# Fitting an antibody Fv to a Bacillota Smr domain protein

This site on an Smr domain protein from Bacillota poses a mixed chemical problem: exposed hydrophobic side chains lie among charged residues and open backbone groups. A binder must cover the oily patches without stranding the polar groups beside them.

Target sequence: MNRKGGMTMIRYVTAQQVEIDIHEMKREQAKKYLERFLSSANGNVREVTVIHGFSGGTVLRDMVQKGLKHHRIKAKLRSFNPGITILELN

Starting Fv: VH: QVQLVQSGAEVKKPGASVKVSCKASGYTSKYAEINWMRQAPGQGLEWMGWIALDSGLTTYADKFQGRVTFTLDTSISTAYMELSRLRSDDTAVYYCARGALGRLLASLHYWGQGTLVTVSS VL: DVVMTQSPLSLPVTLGQPASISCRSSQSFDEDDGYTYLHWYLQKPGQSPQLLIYLVSRRASGVPDRFSGSGSGTDFTLKISRVEAEDVGVYYCMQLQNYRATFGQGTKLEIK

The predicted pose of the binder on its target:
Amino acid sequence: MNRKGGMTMIRYVTAQQVEIDIHEMKREQAKKYLERFLSSANGNVREVTVIHGFSGGTVLRDMVQKGLKHHRIKAKLRSFNPGITILELN
Amino acid sequence: QVQLVQSGAEVKKPGASVKVSCKASGYTSKYAEINWMRQAPGQGLEWMGWIALDSGLTTYADKFQGRVTFTLDTSISTAYMELSRLRSDDTAVYYCARGALGRLLASLHYWGQGTLVTVSS
Amino acid sequence: DVVMTQSPLSLPVTLGQPASISCRSSQSFDEDDGYTYLHWYLQKPGQSPQLLIYLVSRRASGVPDRFSGSGSGTDFTLKISRVEAEDVGVYYCMQLQNYRATFGQGTKLEIK
Repeated sequence: MNRKGGMTMIRYVTAQQVEIDIHEMKREQAKKYLERFLSSANGNVREVTVIHGFSGGTVLRDMVQKGLKHHRIKAKLRSFNPGITILELN
Repeated sequence: QVQLVQSGAEVKKPGASVKVSCKASGYTSKYAEINWMRQAPGQGLEWMGWIALDSGLTTYADKFQGRVTFTLDTSISTAYMELSRLRSDDTAVYYCARGALGRLLASLHYWGQGTLVTVSS
Repeated sequence: DVVMTQSPLSLPVTLGQPASISCRSSQSFDEDDGYTYLHWYLQKPGQSPQLLIYLVSRRASGVPDRFSGSGSGTDFTLKISRVEAEDVGVYYCMQLQNYRATFGQGTKLEIK
């Protein structure tokens, strides 16, 4: 977990629902970060809201929606907001 | 729980503008969006567009492009919809709405009470 | 622009009888993940709309199991197995594609 010094990329909204902000990260760094989180996430975590941005480019969005693969991911849901993707987990 | 409280009814003349507010209270994600809809008397719901709370990014339905503007004042948790060059057929109840957390973000779970805007000469 | 077409637009029903409302999309849903962002709302007389069904068939919290949704492609259906008095109102389908939404015209359900 990369939580330190009062600034966090991860916020537990509930025990089952997590928000992860990657919008300031580079593509490969963000992908590895998400993979590491998914591999170590508590089994109770059911949903991850990934904040990847949109207006500054689509590289992160495309990585999350098309490039990210992990066995915990059941579905990748979209919102009205194109800057986020919701990962539904097993 | 989230509550959305809208500003009061307005009466306007053709050619004027109206600005409707939508104040959110309770727990909210800063990564959600506020959608705006309207409903003319005796008619169905019509989607007008949305504004993203985190970035201010907007999308407007084609019908309203060029006449509607969505804005935010995050310091008071309030979204605004301004419709310009009003016509009598803009008479409607205007609603704000947003989704809940998780997969319900793609749906409209929380609705404001509606704001009647009457445009008459 | 995606057009959502509901039928019937007016639906008088006898209490205790089933009801069925159809919603047709002008475009197939084109989502890589296999999910269809098609939702149903009820607007009771004098009230704001409320969510009934999301993602075609999932009931929102507090919605009775007599409500069910189904469909695929361009054709979707809301069913009420036994209509009760509190079911009166206008039913809307709504789609979300490419971050843009549209509503159907509404179906007014009345007790006859």

Nothing here is measured at the bench; every structure and outcome is a computed prediction. Binder residues carry H: for the heavy chain or L: for the light, and residues without a prefix are the target's. Numbering runs sequentially along each chain, not by an antibody scheme. Each mutant is compared with the parent sequence, the best design so far.

## Mutant 1

Problem: Does H:W50Y, in CDR-H2, make this a better or a worse binder?

Solution: Neither; predicted binding stays comparable, and the parent sequence stands. Tyrosine covers Phe80 and Pro82 as tryptophan does and adds a hydrogen bond to the Phe80 backbone. Hydrogen bonds elsewhere, to Ser79 and Glu47, disappear, perhaps offsetting that gain.

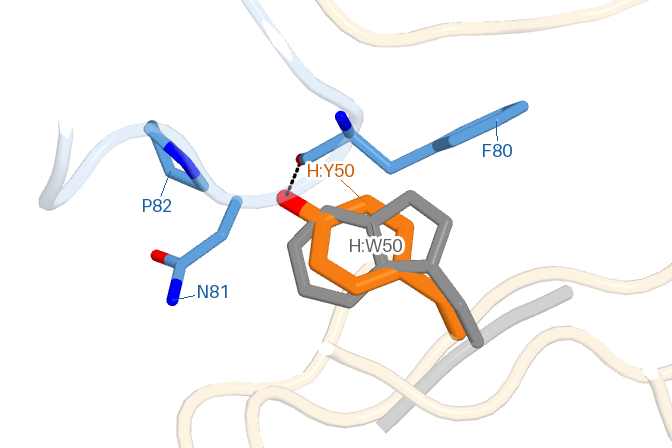
H:W50Y beside Phe80, Asn81 and Pro82, with the old side chain gray, the new one orange and target residues blue. Dashes in these pictures mark polar contacts in a single prediction; a bond that most other predictions lack is treated as absent in the text.

## Mutant 2

Problem: Is there any binding penalty from H:L101P, H:R103L and H:S107V together in CDR-H3?

Solution: None; the prediction is a bonus, and all three enter the parent sequence. H:Pro101 keeps leucine's contact with Val13 and adds a backbone hydrogen bond to Gln17. H:Leu103 trades arginine's salt bridges to Glu47 and Glu88 for packing against both and against Leu77. H:Val107, like the serine, only grazes Phe80. A stiffer loop and more hydrophobic cover may help, but no single mutation can take the credit.

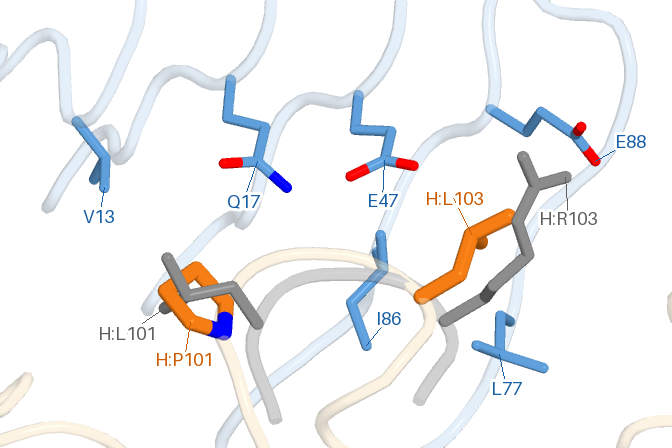
H:R103L and H:L101P with Val13, Gln17, Glu47, Leu77, Ile86 and Glu88.

## Mutant 3

Problem: Would L:L96Y, in CDR-L3, hurt the binder's grip?

Solution: No, predicted binding holds steady, and leucine stays. Tyrosine preserves the Phe80 contact, reaches Arg78 and hydrogen-bonds to the Ser79 backbone, while H:Pro101 loses its bond to Gln17. The added contacts bring no net advantage.

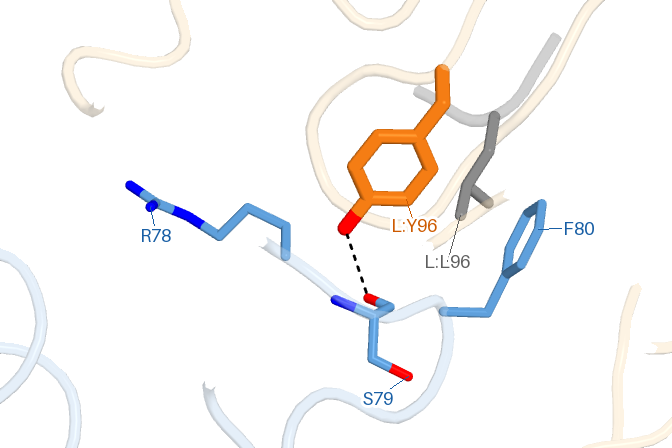
L:L96Y with Arg78, Ser79 and Phe80.

## Mutant 4

Problem: Is the binder better or worse with L:L96I at that same position?

Solution: Neither; modelled binding is comparable, so the parent sequence is unchanged. Isoleucine rests against Phe80 just as leucine does. Leucine, isoleucine and tyrosine all offer that ring a nonpolar surface, suggesting that exact shape matters little here.

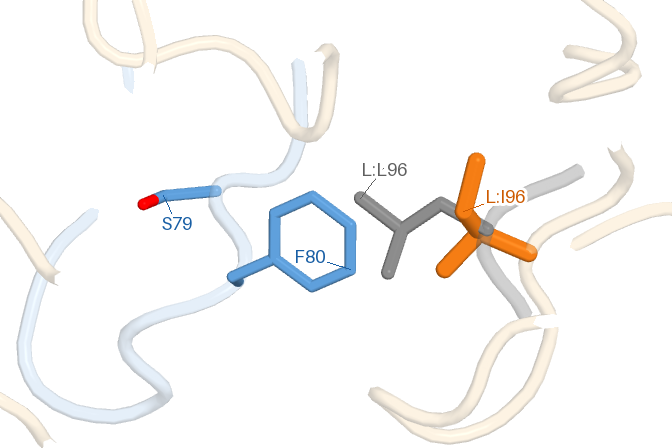
L:L96I beside Ser79 and Phe80.

## Mutant 5

Problem: Do H:L103K in CDR-H3, plus L:Y99V and L:A101V in CDR-L3, carry a binding penalty?

Solution: Yes, a large predicted penalty, and the set is dropped. In the parent sequence, H:Leu103 lies against Glu47, Leu77 and Glu88, L:Tyr99 spans Arg78, Phe80, Asn81 and Pro82, and L:Ala101 brushes Phe80. The mutant cannot be placed reliably on the target, so its contacts are unknown. Lost aromatic cover, crowding or a charge beside Leu77 could each contribute.

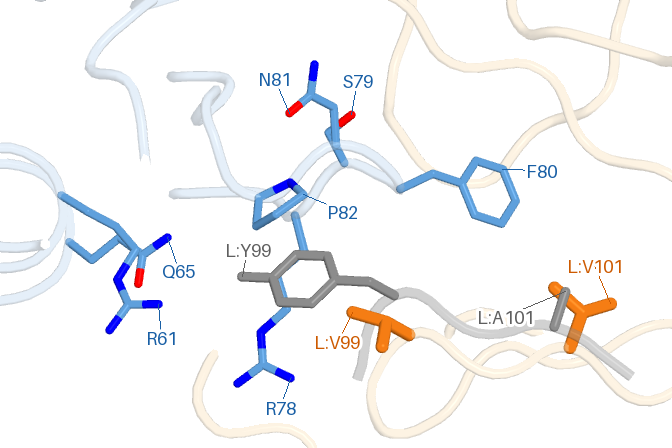
L:Y99V and L:A101V with Arg61, Gln65 and the loop from Arg78 to Pro82.

## Mutant 6

Problem: Would H:Y27V and H:Y31F in CDR-H1, with L:D32I in CDR-L1, loosen the grip?

Solution: Yes, predicted binding weakens sharply, and none is kept. Beforehand, H:Tyr27 touches and hydrogen-bonds to Arg11, H:Tyr31 lies on Glu19 and Ile51, and L:Asp32 scarcely reaches Arg78. No trustworthy bound arrangement emerges afterward. Each mutation removes a polar group near charged target residues, a possible cause, but their effects cannot be separated.

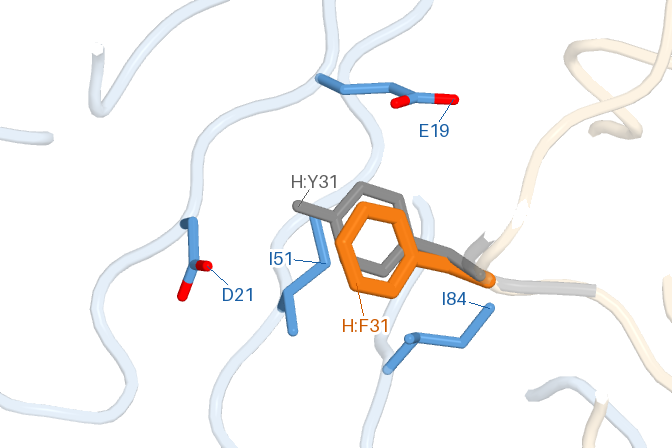
H:Y31F with Glu19, Asp21, Ile51 and Ile84.

## Mutant 7

Problem: Does H:L105S, in CDR-H3, give a better or a worse binder?

Solution: Neither; the two are predicted to be comparable, and leucine remains. Leucine sits against Ile86, whereas the small, polar serine only skims Ser79, Phe80 and Ile86. This particular hydrophobic contact appears dispensable.

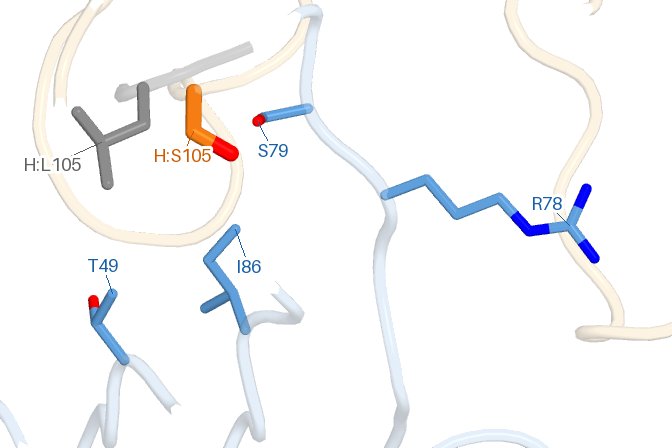
H:L105S with Thr49, Arg78, Ser79 and Ile86.

## Mutant 8

Problem: Any binding penalty from combining H:E33Y in CDR-H1, H:D54L in CDR-H2 and L:Y99H in CDR-L3?

Solution: None is predicted, and no bonus either, so the parent sequence stands. H:Tyr33 extends glutamate's Phe80 contact to Asn81, while H:Leu54 gives up aspartate's hydrogen bond to Asn81. L:His99 lets go of Arg78 and Asn81 but still covers Phe80 and Pro82, and it hydrogen-bonds to the Ser79 and Phe80 backbone. Gains and losses may cancel.

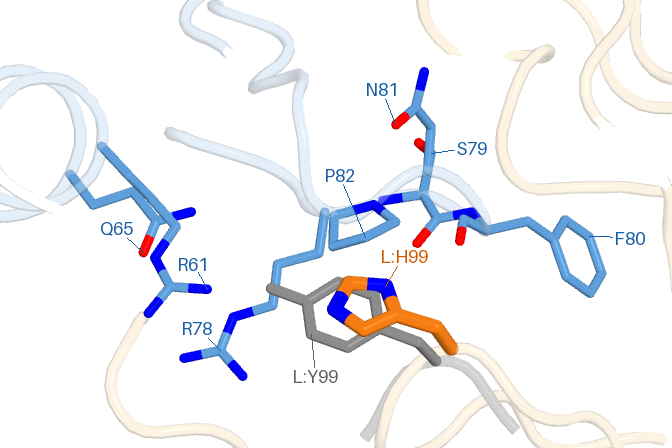
L:Y99H with Arg61, Gln65 and the loop from Arg78 to Pro82.

## Mutant 9

Problem: Would L:Y37N, in CDR-L1, weaken the hold on the target?

Solution: No, predicted binding improves greatly, and the mutation joins the parent sequence. Tyrosine presses on Leu77 and Arg78 and hydrogen-bonds to the Arg78 backbone; asparagine keeps only the bond. Elsewhere, H:Trp50 gains a bond to the Phe80 backbone, L:Tyr35 meets Glu88 and L:Leu96 meets Ser79, though H:Asp54 releases Asn81. The shorter side chain may satisfy the backbone while letting neighbouring loops settle closer.

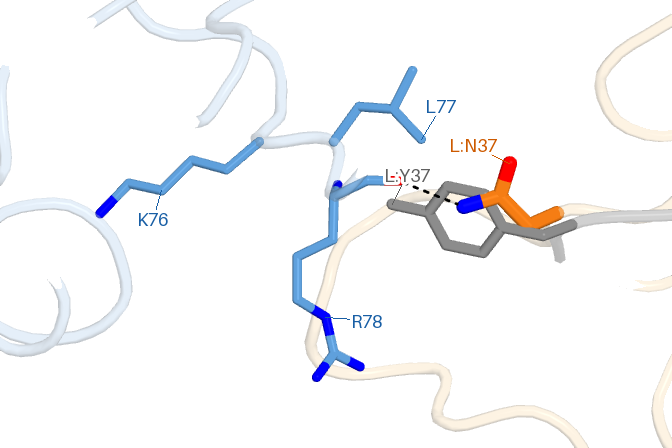
L:Y37N beside Lys76, Leu77 and Arg78.

## Mutant 10

Problem: Does L:D33F, also in CDR-L1, change binding for better or worse?

Solution: Neither; computed binding stays comparable, and aspartate is retained. Phenylalanine adds packing against Gln65, Lys76 and Arg78, and the backbone-to-backbone hydrogen bond with Lys76 persists. An oily ring may have little to gain among such polar partners.

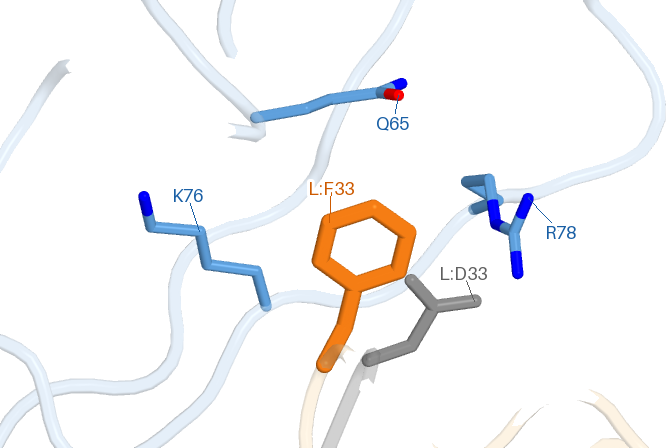
L:D33F with Gln65, Lys76 and Arg78.

## Mutant 11

Problem: Is there a binding cost to H:W50V in CDR-H2, H:L103V in CDR-H3 and L:L55V in CDR-L2?

Solution: Yes, a heavy predicted cost, and all three are discarded. H:Val50 still touches Phe80 but lacks tryptophan's hydrogen bond and its reach to Asn81 and Pro82. H:Val103 withdraws from Leu77 and Glu88 and hardly meets Glu47, while L:Val55 nearly loses Leu77. Valine seems too short to maintain this cover, although the blame cannot be assigned to one position.

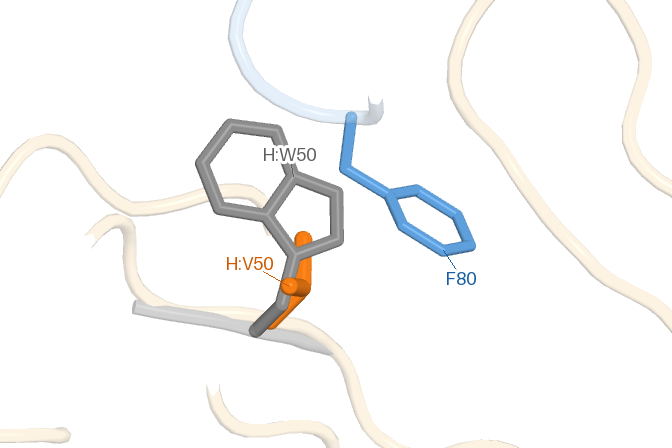
H:W50V beside Phe80, with the old binder laid onto the new pose.

## Mutant 12

Problem: Would H:E33T, in CDR-H1, hurt the binder's grip?

Solution: No, it improves predicted binding and is carried forward. Threonine keeps glutamate's packing against Phe80 and Asn81 but not its hydrogen bond to Asn81. That residue now bonds with H:Asp54 and the H:Tyr31 backbone, while H:Trp50 loses its bond to Phe80. A compact, uncharged side chain plausibly suits the space beside the Phe80 ring better than a carboxylate, which is costly to strip of water.

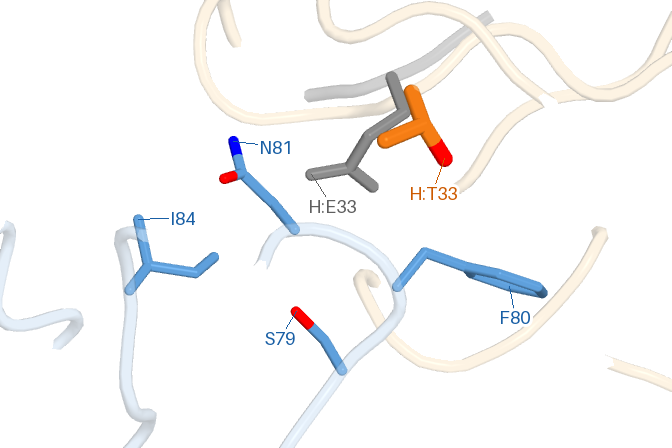
H:E33T with Ser79, Phe80, Asn81 and Ile84.

## Mutant 13

Problem: Is H:D54T, in CDR-H2, a better or a worse binder?

Solution: Neither; expected binding is comparable, and aspartate stays. Threonine loses the hydrogen bond to Asn81 and finds no lasting target contact. The bond seems to be worth little, perhaps because water can replace it.

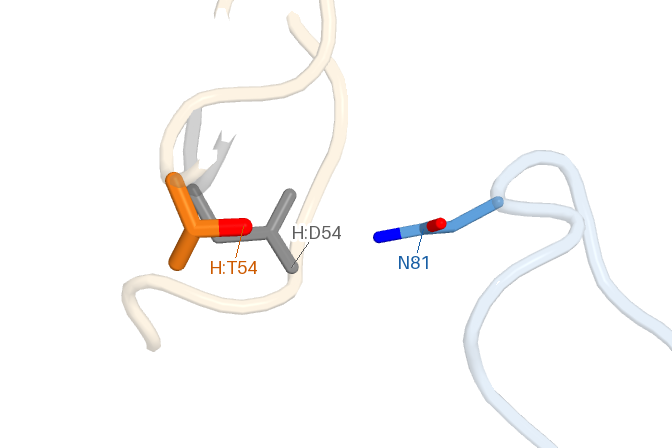
H:D54T near Asn81.

## Mutant 14

Problem: Any binding penalty from L:Y35W in CDR-L1?

Solution: The prediction shows neither penalty nor bonus, so tyrosine remains. Both rings lie against Ala75 and Glu88 and hydrogen-bond to Glu88, with tryptophan exchanging Leu77 for Lys74. Either aromatic hydrogen-bond donor appears to serve.

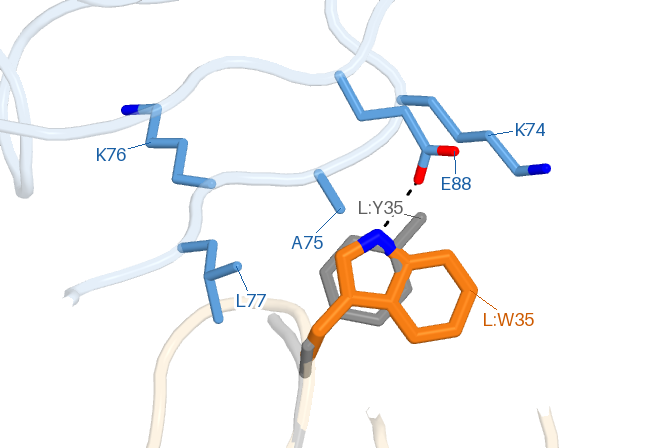
L:Y35W with Lys74, Ala75, Lys76, Leu77 and Glu88.

## Mutant 15

Problem: Would L:R58K, in CDR-L2, loosen the hold on the target?

Solution: No, binding is expected to hold steady, and the parent sequence keeps arginine. Arginine forms a salt bridge with Glu88 but also sits near the positive Lys74. Lysine makes only glancing contact with Glu88, so an attraction and a repulsion may fade together.

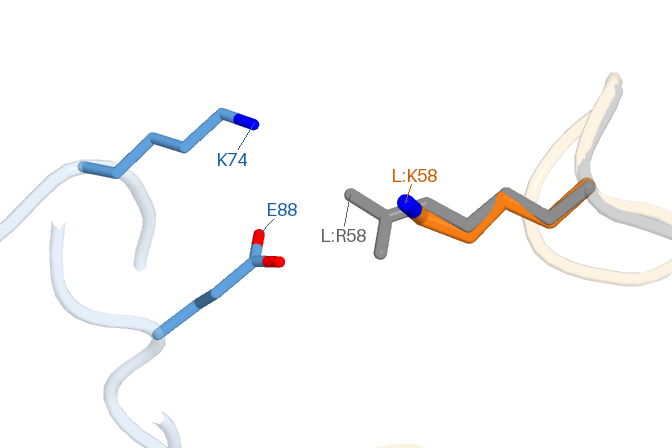
L:R58K with Lys74 and Glu88.

## What this target wants from a binder

The best design is mutant 12, which carries H:E33T, H:L101P, H:R103L, H:S107V and L:Y37N. It is predicted to bind far better than the starting Fv, with a confidently modelled interface.

Final Fv: VH: QVQLVQSGAEVKKPGASVKVSCKASGYTSKYATINWMRQAPGQGLEWMGWIALDSGLTTYADKFQGRVTFTLDTSISTAYMELSRLRSDDTAVYYCARGAPGLLLAVLHYWGQGTLVTVSS VL: DVVMTQSPLSLPVTLGQPASISCRSSQSFDEDDGYTNLHWYLQKPGQSPQLLIYLVSRRASGVPDRFSGSGSGTDFTLKISRVEAEDVGVYYCMQLQNYRATFGQGTKLEIK

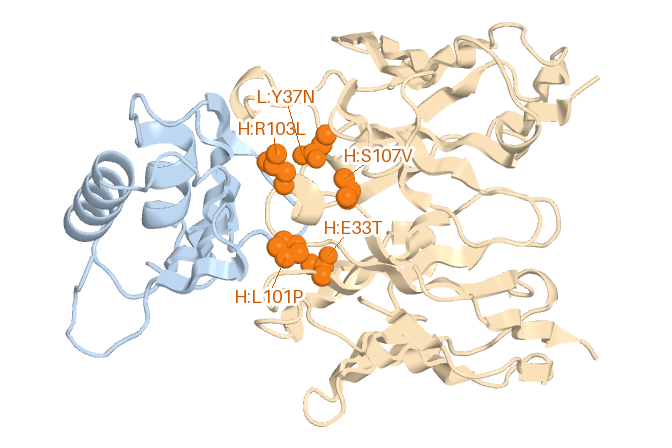
The whole final complex, with the target pale blue, the binder pale orange and side chains that differ from the start as orange spheres.

The predictions favor a largely hydrophobic cradle for Phe80 and Pro82, built from the rings of H:Trp50 and L:Tyr99 together with L:Leu96 and H:Leu108. Tyrosine can replace H:Trp50, and isoleucine or tyrosine can replace L:Leu96. Beside this cradle they favor short, neutral, polar side chains: L:Asn37 at the Arg78 backbone and H:Thr33 against Phe80 and Asn81, the only gains traced to single mutations.

Around Leu77 and Glu88, the favored design uses H:Leu103, L:Leu55 and an aromatic donor such as L:Tyr35. H:Tyr27, H:Tyr31 and H:Pro101 cover the strand surface around Arg11, Val13 and Glu19. Apart from L:Tyr35, the evidence for these residues comes from combined mutations.

The predictions disfavor shrinking several of the contacting rings and leucines at once, or otherwise changing them in groups: every large loss includes an aromatic residue turned to valine, always alongside other mutations. H:Asp54, H:Leu105, L:Asp33 and L:Arg58 tolerate the replacements tried, and adding contacts does not by itself improve predicted binding.